# Reading a minibinder's interface with holo-[acyl-carrier-protein] synthase

The binder covers a largely helical surface of holo-[acyl-carrier-protein] synthase from Herminiimonas arsenicoxydans, where aromatic and other nonpolar side chains lie among charged ones and an exposed loop. It is a three-helix minibinder of 72 residues.

Target sequence: MIYGIGTDIIKIARIEAALGRHGDRFAERVLGVEELEKYHRRKAKVAARGLRFLATRFAAKEAFSKAIGLGMHMPMTWRAAQILNAPSGQPIVVTSGKLAEFMQENGLTAQVSITDEVEYAVAFVIVEKK

Starting binder: NEEAEEKLYKEQAPEYLAEIEQMDRHSVLLDMGLLKYLMEKANKEEDSERIRKRKKHIRDFLKKLQEKLDSL

Computed backbone of the complex, before any changes:
Amino acid sequence: MIYGIGTDIIKIARIEAALGRHGDRFAERVLGVEELEKYHRRKAKVAARGLRFLATRFAAKEAFSKAIGLGMHMPMTWRAAQILNAPSGQPIVVTSGKLAEFMQENGLTAQVSITDEVEYAVAFVIVEKK
Amino acid sequence: NEEAEEKLYKEQAPEYLAEIEQMDRHSVLLDMGLLKYLMEKANKEEDSERIRKRKKHIRDFLKKLQEKLDSL
């Protein structure tokens, strides 16, 4: 059963402007611990890869927030919904803390799809209820 | 469904409010920018009970952030 769906599109330039204004504090505010490690690794190789990583995760967290409804719309809970990668490279949603408890108690699982183009990052999330 | 989501919000909101009380000026300005952007996106959404509640929650947090900013 589909519990909810969410999509989000973001201009990468808007994420770039936020990074310019706030530095890596912006990334630290959005990304969970494991995501932040990946952000720094990608940024160290090529700055544009770090920027695109952050933009796609921002879009994915917002899409997830829409799919879960009222359960996730605060910046603090964005770090609780990490978008990591399976060994295949496929993006996966990994929840923690009270958000993970909410997901488990309600039998909820999430699927995520992410893409980016020159100007935009797009994410789509489906939340299913068992 | 909506009841369970409201319960999660009520459990998380006190933690965020406590975090706001510990913020420096830069962190407050950063979060205000994020929430204003989310409000901007919510205003483009079709009206619904969920969207109205999301907007209310964002407004409440923006008020708390503004109060914190004024105190710094």

Binder helix 2 runs past the target's F26, F58 and W78, with the target's R14, R25 and R29 nearby. Helices 1 and 3 meet the target loop from G69 to M74, and helix 1 also reaches the target's K98 and F102.

All structures and outcomes here are computed rather than measured, so any statement about binding is a prediction drawn from a modeled interface. Each mutant is built on, and compared with, the baseline: the best design up to that point.

## 1. H26E and L34I

This pair of helix 2 substitutions is computed to be favorable. Binder H26 hydrogen-bonds to the target's H22 and R25, whereas E26 forms a salt bridge with R25, a natural partner for a carboxylate. I34 keeps the leucine's contacts with target F26 and W78 but lets go of F58. Either substitution could account for the gain, and both enter the baseline.

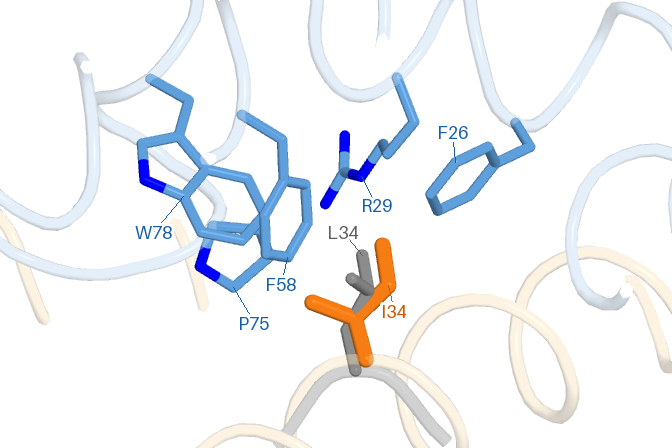
Binder L34I near target F26, F58 and W78, with the old side chain gray, the new one orange and target residues blue. Throughout, dashed lines are the polar contacts of just the one model drawn; only those that persist from model to model count as bonds in the text.

## 2. R54Y

R54Y, in helix 3, is computed to be unfavorable. The arginine makes a salt bridge with target E62 and a hydrogen bond to S65. Tyrosine instead rests against target L70 and H73, and the new packing probably cannot repay the lost polar bonds. The baseline keeps R54.

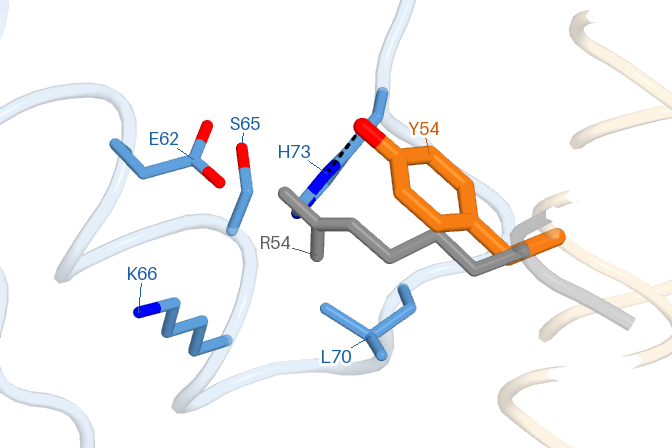
Binder R54Y with target E62, S65, L70 and H73.

## 3. E19R and L35N

Together, E19R and L35N are computed to be unfavorable. Binder E19, in helix 1, pairs with target R29, while an arginine there carries the same charge as R29 and finds no lasting partner. In helix 2, L35 lies against target P75, but the polar asparagine only grazes M74. The whole pose also shifts, making blame hard to assign, and neither substitution is kept.

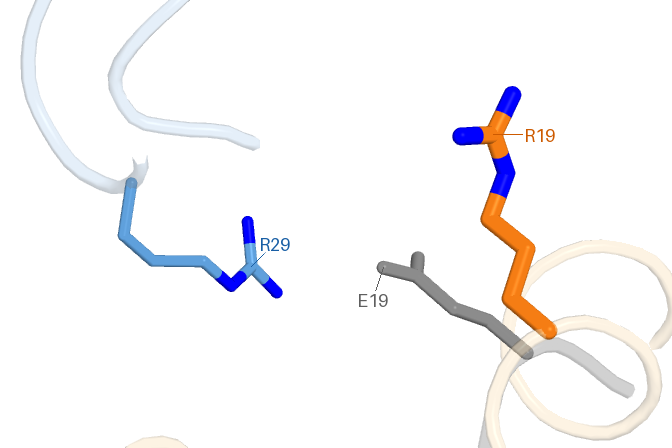
Binder E19R beside target R29.

## 4. I34F

A phenylalanine at binder position 34 is computed to be unfavorable. The isoleucine touches target F26 and W78; the ring retains W78 and reaches F58 and P75, but leaves F26. Elsewhere, binder E15 loses its salt bridge to target K98. This spot may suit a compact aliphatic side chain better than a bulky ring, and I34 stays.

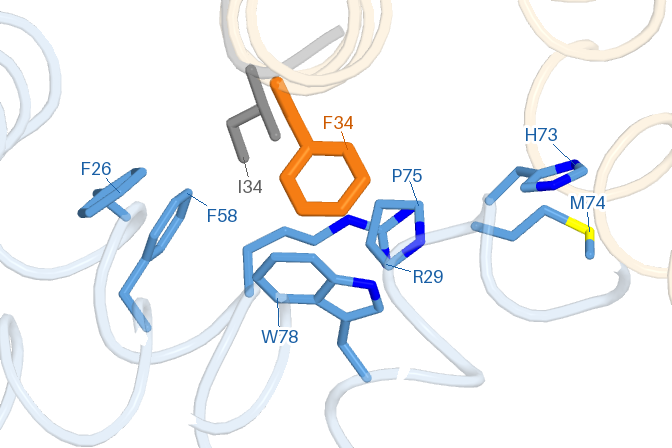
Binder I34F among target F26, F58, P75 and W78.

## 5. N1D and Y37A

The mutant carrying N1D and Y37A is computed to be unfavorable. At the binder's N terminus, a faint contact with target Y3 becomes a backbone hydrogen bond. In helix 2, Y37 leans on target R14 and F58, whereas alanine scarcely reaches R14. Removing the ring is the likelier cause, though the pairing leaves that unproven. The baseline stands.

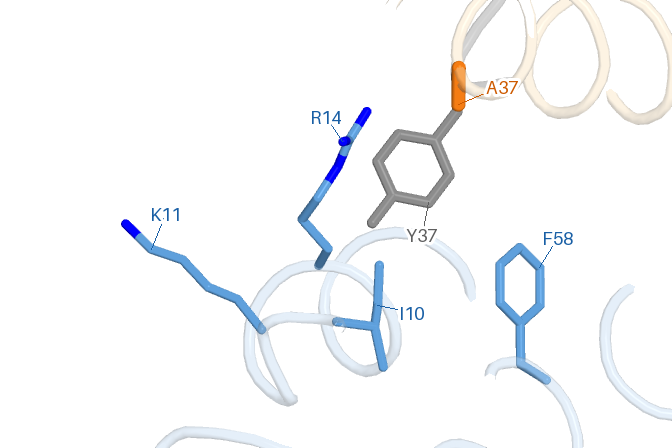
Binder Y37A with target I10, R14 and F58.

## 6. L38F

In helix 2, L38F is computed to be favorable. The leucine contacts target F58, E62, M74 and W78. Phenylalanine keeps M74 and W78 and trades the others for H73 and P75, while binder Q12 gains a hydrogen bond to the backbone of target G71. A broad, flat side chain plausibly fits these rings and the methionine better. F38 joins the baseline.

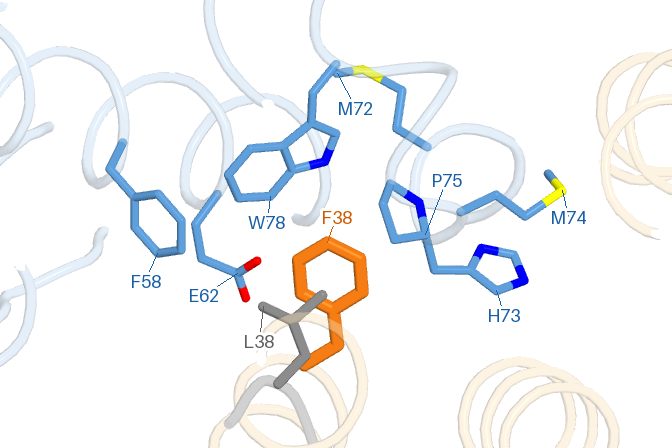
Binder L38F among target F58, E62, H73, M74, P75 and W78.

## 7. Y37N and I58Q

Combining Y37N with I58Q is computed to be strongly unfavorable. In this baseline, binder Y37 hydrogen-bonds to target D8 and nestles against I10, R14, F58 and E62. Asparagine offers just a hydrogen bond to R14. In helix 3, binder I58 touches target H73, and glutamine has no persistent contact. Both substitutions give up packing for a polar amide, so either or both may be responsible. Neither is retained.

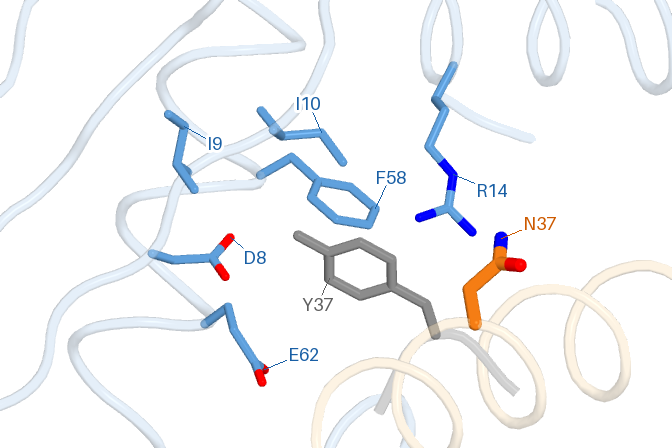
Binder Y37N with target D8, I10, R14, F58 and E62.

## 8. Y37E and R54I

Y37E with R54I is computed to be unfavorable. Glutamate holds none of the tyrosine's contacts, and might be repelled by the target's acidic D8 and E62. Binder R54 now hydrogen-bonds to the backbone of target S65 and G69; isoleucine preserves its contact with H73 but has no side-chain donor for those bonds. The two effects cannot be separated, and the baseline is unchanged.

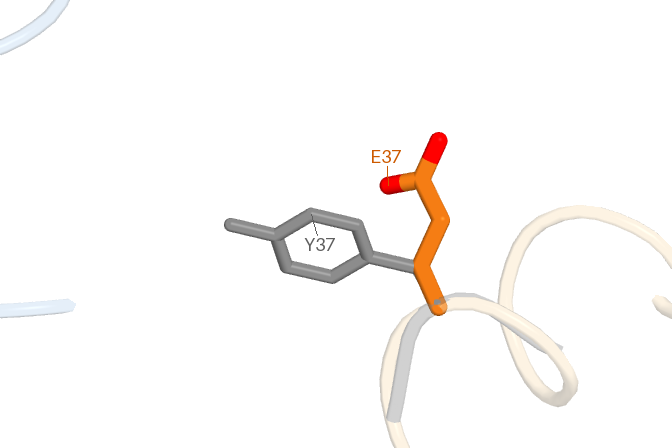
Binder Y37E, with the old binder laid onto the new pose and no target residue close enough to draw.

## 9. Y37L

On its own, Y37L is computed to be unfavorable. Leucine still meets target F58, but loses I10, R14, E62 and the hydrogen bond to D8. Here the cost can be assigned to position 37. Hydrophobicity alone seems insufficient: tyrosine supplies both a wide ring and a hydroxyl, which none of the replacements tried can match. Y37 remains.

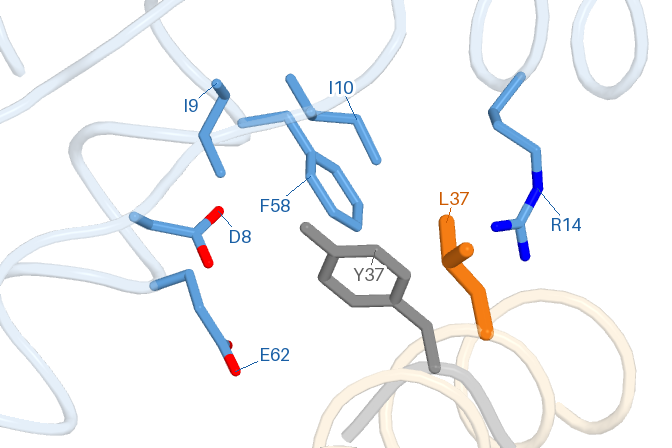
Binder Y37L with target D8, I10, R14, F58 and E62.

## 10. I58V

Shortening the binder's helix 3 residue by a carbon, I58V, is computed to be favorable. Both side chains sit against target H73, so the local contacts do not explain the gain. Farther off, binder Q12 picks up target M76 and K98 while losing its bond to G71, and binder I34 reaches R29. The smaller side chain may let the helices settle differently. V58 is carried forward.

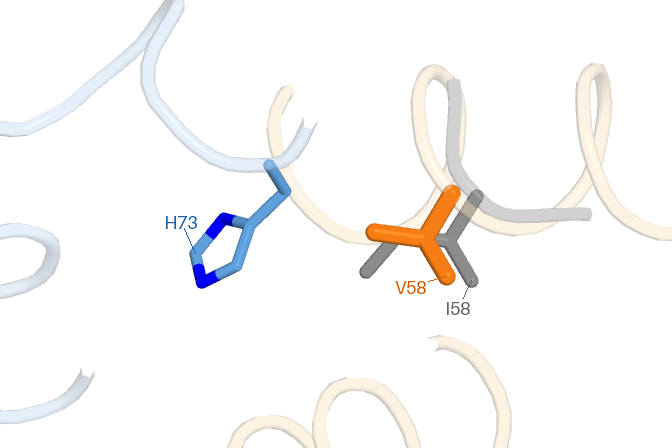
Binder I58V beside target H73.

## 11. N1S and A13P

This mutant, with N1S and A13P, is computed to be strongly unfavorable. Binder N1 makes a backbone hydrogen bond to target Y3, which serine merely brushes. Position 13 has only glancing contacts either way, but it lies in helix 1, where proline lacks the amide hydrogen a helix needs. Binder E5 also loses its hold on target Y3, L70 and F102. A distorted helix is plausible, though not isolated, and both substitutions are dropped.

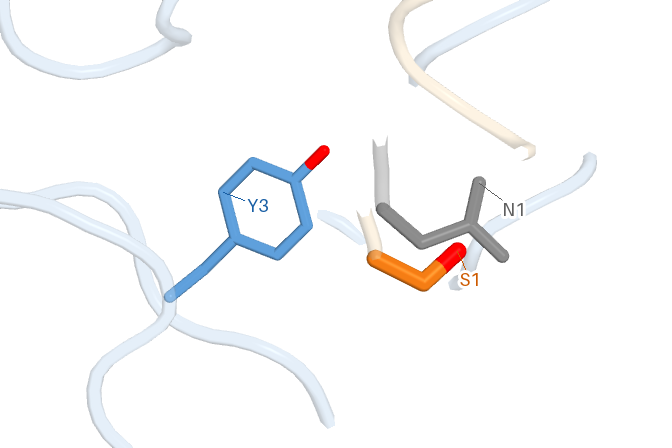
Binder N1S near target Y3.

## 12. E40R

Reversing a helix 2 charge with E40R is computed to be unfavorable. Binder E40 forms a salt bridge with target R14, and the substitution puts a positive charge close to that same arginine. Turning attraction into repulsion is the simplest explanation. The baseline retains E40.

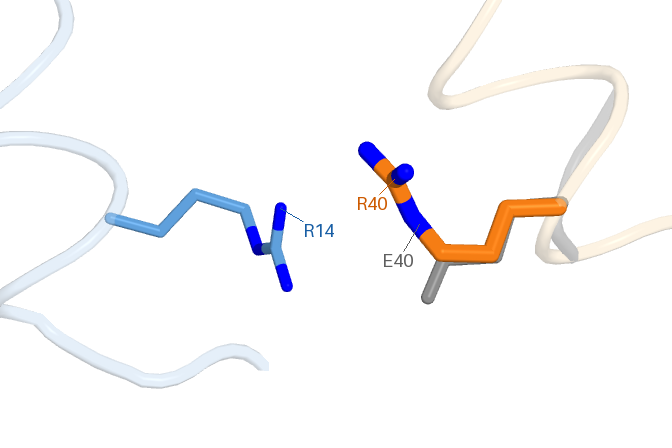
Binder E40R beside target R14.

## 13. E6T

E6T, early in helix 1, is computed to be unfavorable. The glutamate lies along target L70, which the shorter threonine hardly reaches, and binder N1 loses its backbone hydrogen bond to target Y3. A charged side chain can pack through its methylene groups, so length may matter here, as may threonine's weaker preference for helices. E6 is kept.

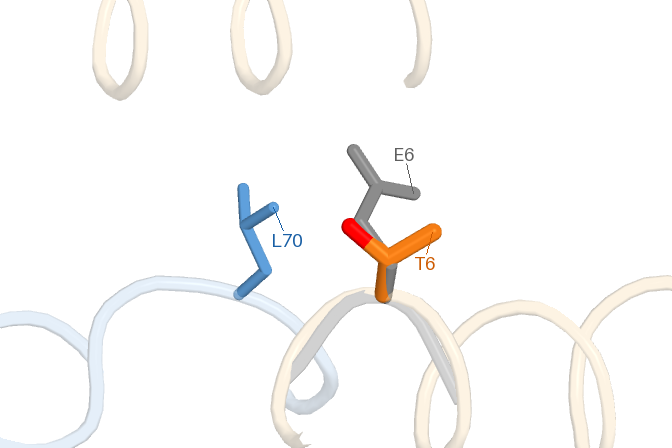
Binder E6T beside target L70.

## 14. Q12V and H57R

The combination of Q12V and H57R is computed to be strongly unfavorable. In helix 1, valine touches the same target residues as glutamine: M74, M76 and K98. In helix 3, binder H57 rests on target L70, while arginine settles on no partner. Binder E5 also loses its hydrogen bond to the L70 backbone. These changes hardly explain so large a drop, and neither substitution can be singled out. Both are set aside.

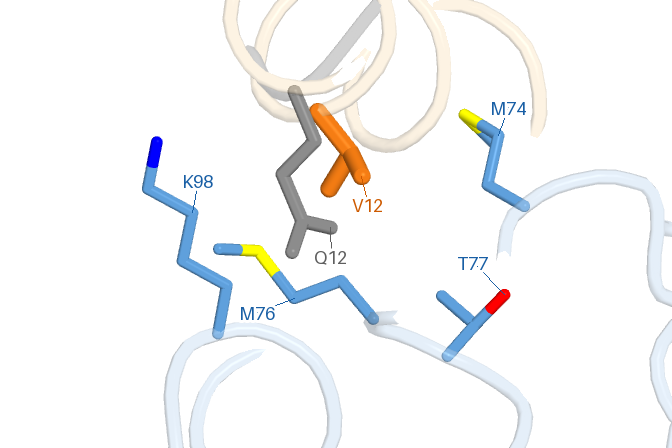
Binder Q12V with target M74, M76 and K98.

## 15. Y9H and K41D

Introducing Y9H and K41D is computed to be unfavorable. In helix 1, histidine only skims target M74, against which the tyrosine sits firmly. In helix 2, binder K41 forms a salt bridge with target D8 and a hydrogen bond to the I9 backbone. Aspartate gives up both and approaches the like charges of target D8 and E62, though it gains a salt bridge to K66. Charge mismatch and lost packing may each contribute. The baseline keeps Y9 and K41.

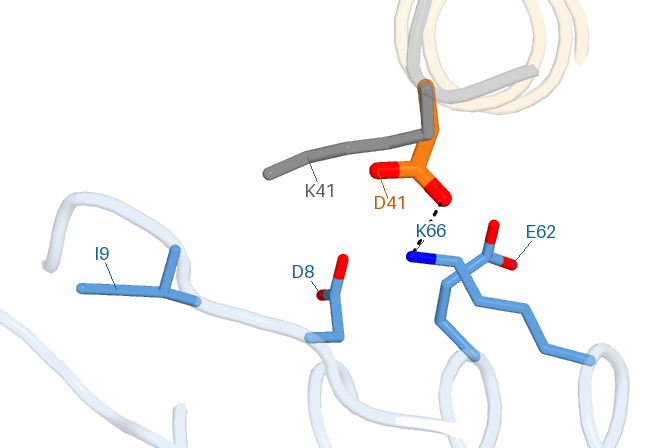
Binder K41D with target D8, I9, E62 and K66.

## 16. R50F

R50F, in helix 3, is computed to be strongly unfavorable. The arginine lies across target G69 and L70, while phenylalanine retains only G69. Binder N1 and E5 also lose hydrogen bonds to target Y3 and the L70 backbone, respectively. A long, flexible side chain may follow this loop better than a rigid ring, though the local change alone seems small for the effect. R50 stays.

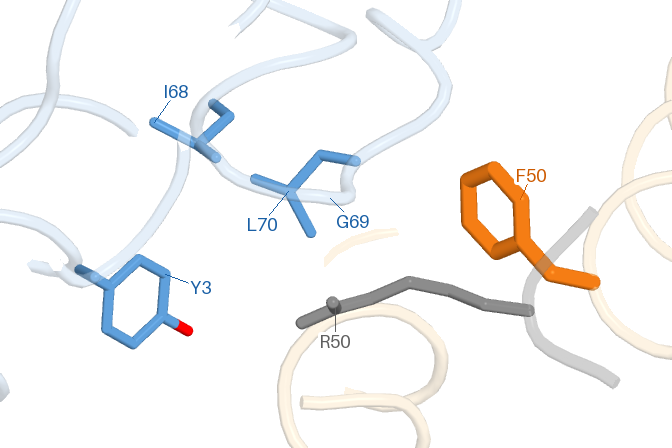
Binder R50F with target Y3, I68, G69 and L70.

## What this target wants from a binder

The best design carries H26E, L34I, L38F and I58V. It is computed to be far more favorable than the start, and its interface is predicted with confidence.

Final binder: NEEAEEKLYKEQAPEYLAEIEQMDRESVLLDMGILKYFMEKANKEEDSERIRKRKKHVRDFLKKLQEKLDSL

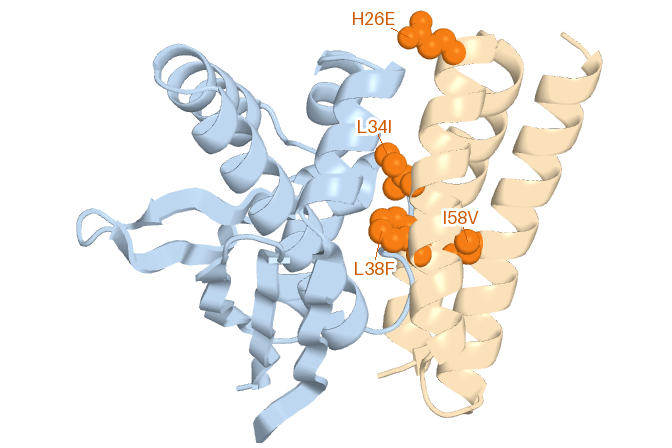
The whole final complex, with the target pale blue, the binder pale orange and side chains that differ from the start as orange spheres.

The predictions favor a nonpolar core on binder helix 2. Position 34 suits a compact aliphatic residue against target F26 and W78, while position 38 prefers phenylalanine beside target H73 and W78. Position 37 calls for tyrosine, covering target I10, R14 and F58 and hydrogen-bonding to D8.

Around that core, they favor complementary charges: binder E40 opposite target R14, E19 opposite R29, E26 opposite R25, and K41 opposite D8. Only E40 is tested alone, so the others are less certain.

Along the target loop, the models prefer long side chains at binder positions 6 and 50 against L70, an arginine that can donate hydrogen bonds at 54, and a small valine at 58 against H73.

They argue against placing like charges together, removing the ring at 37, and putting aromatic residues at 34, 50 or 54. More tentatively, they also discourage a proline within helix 1.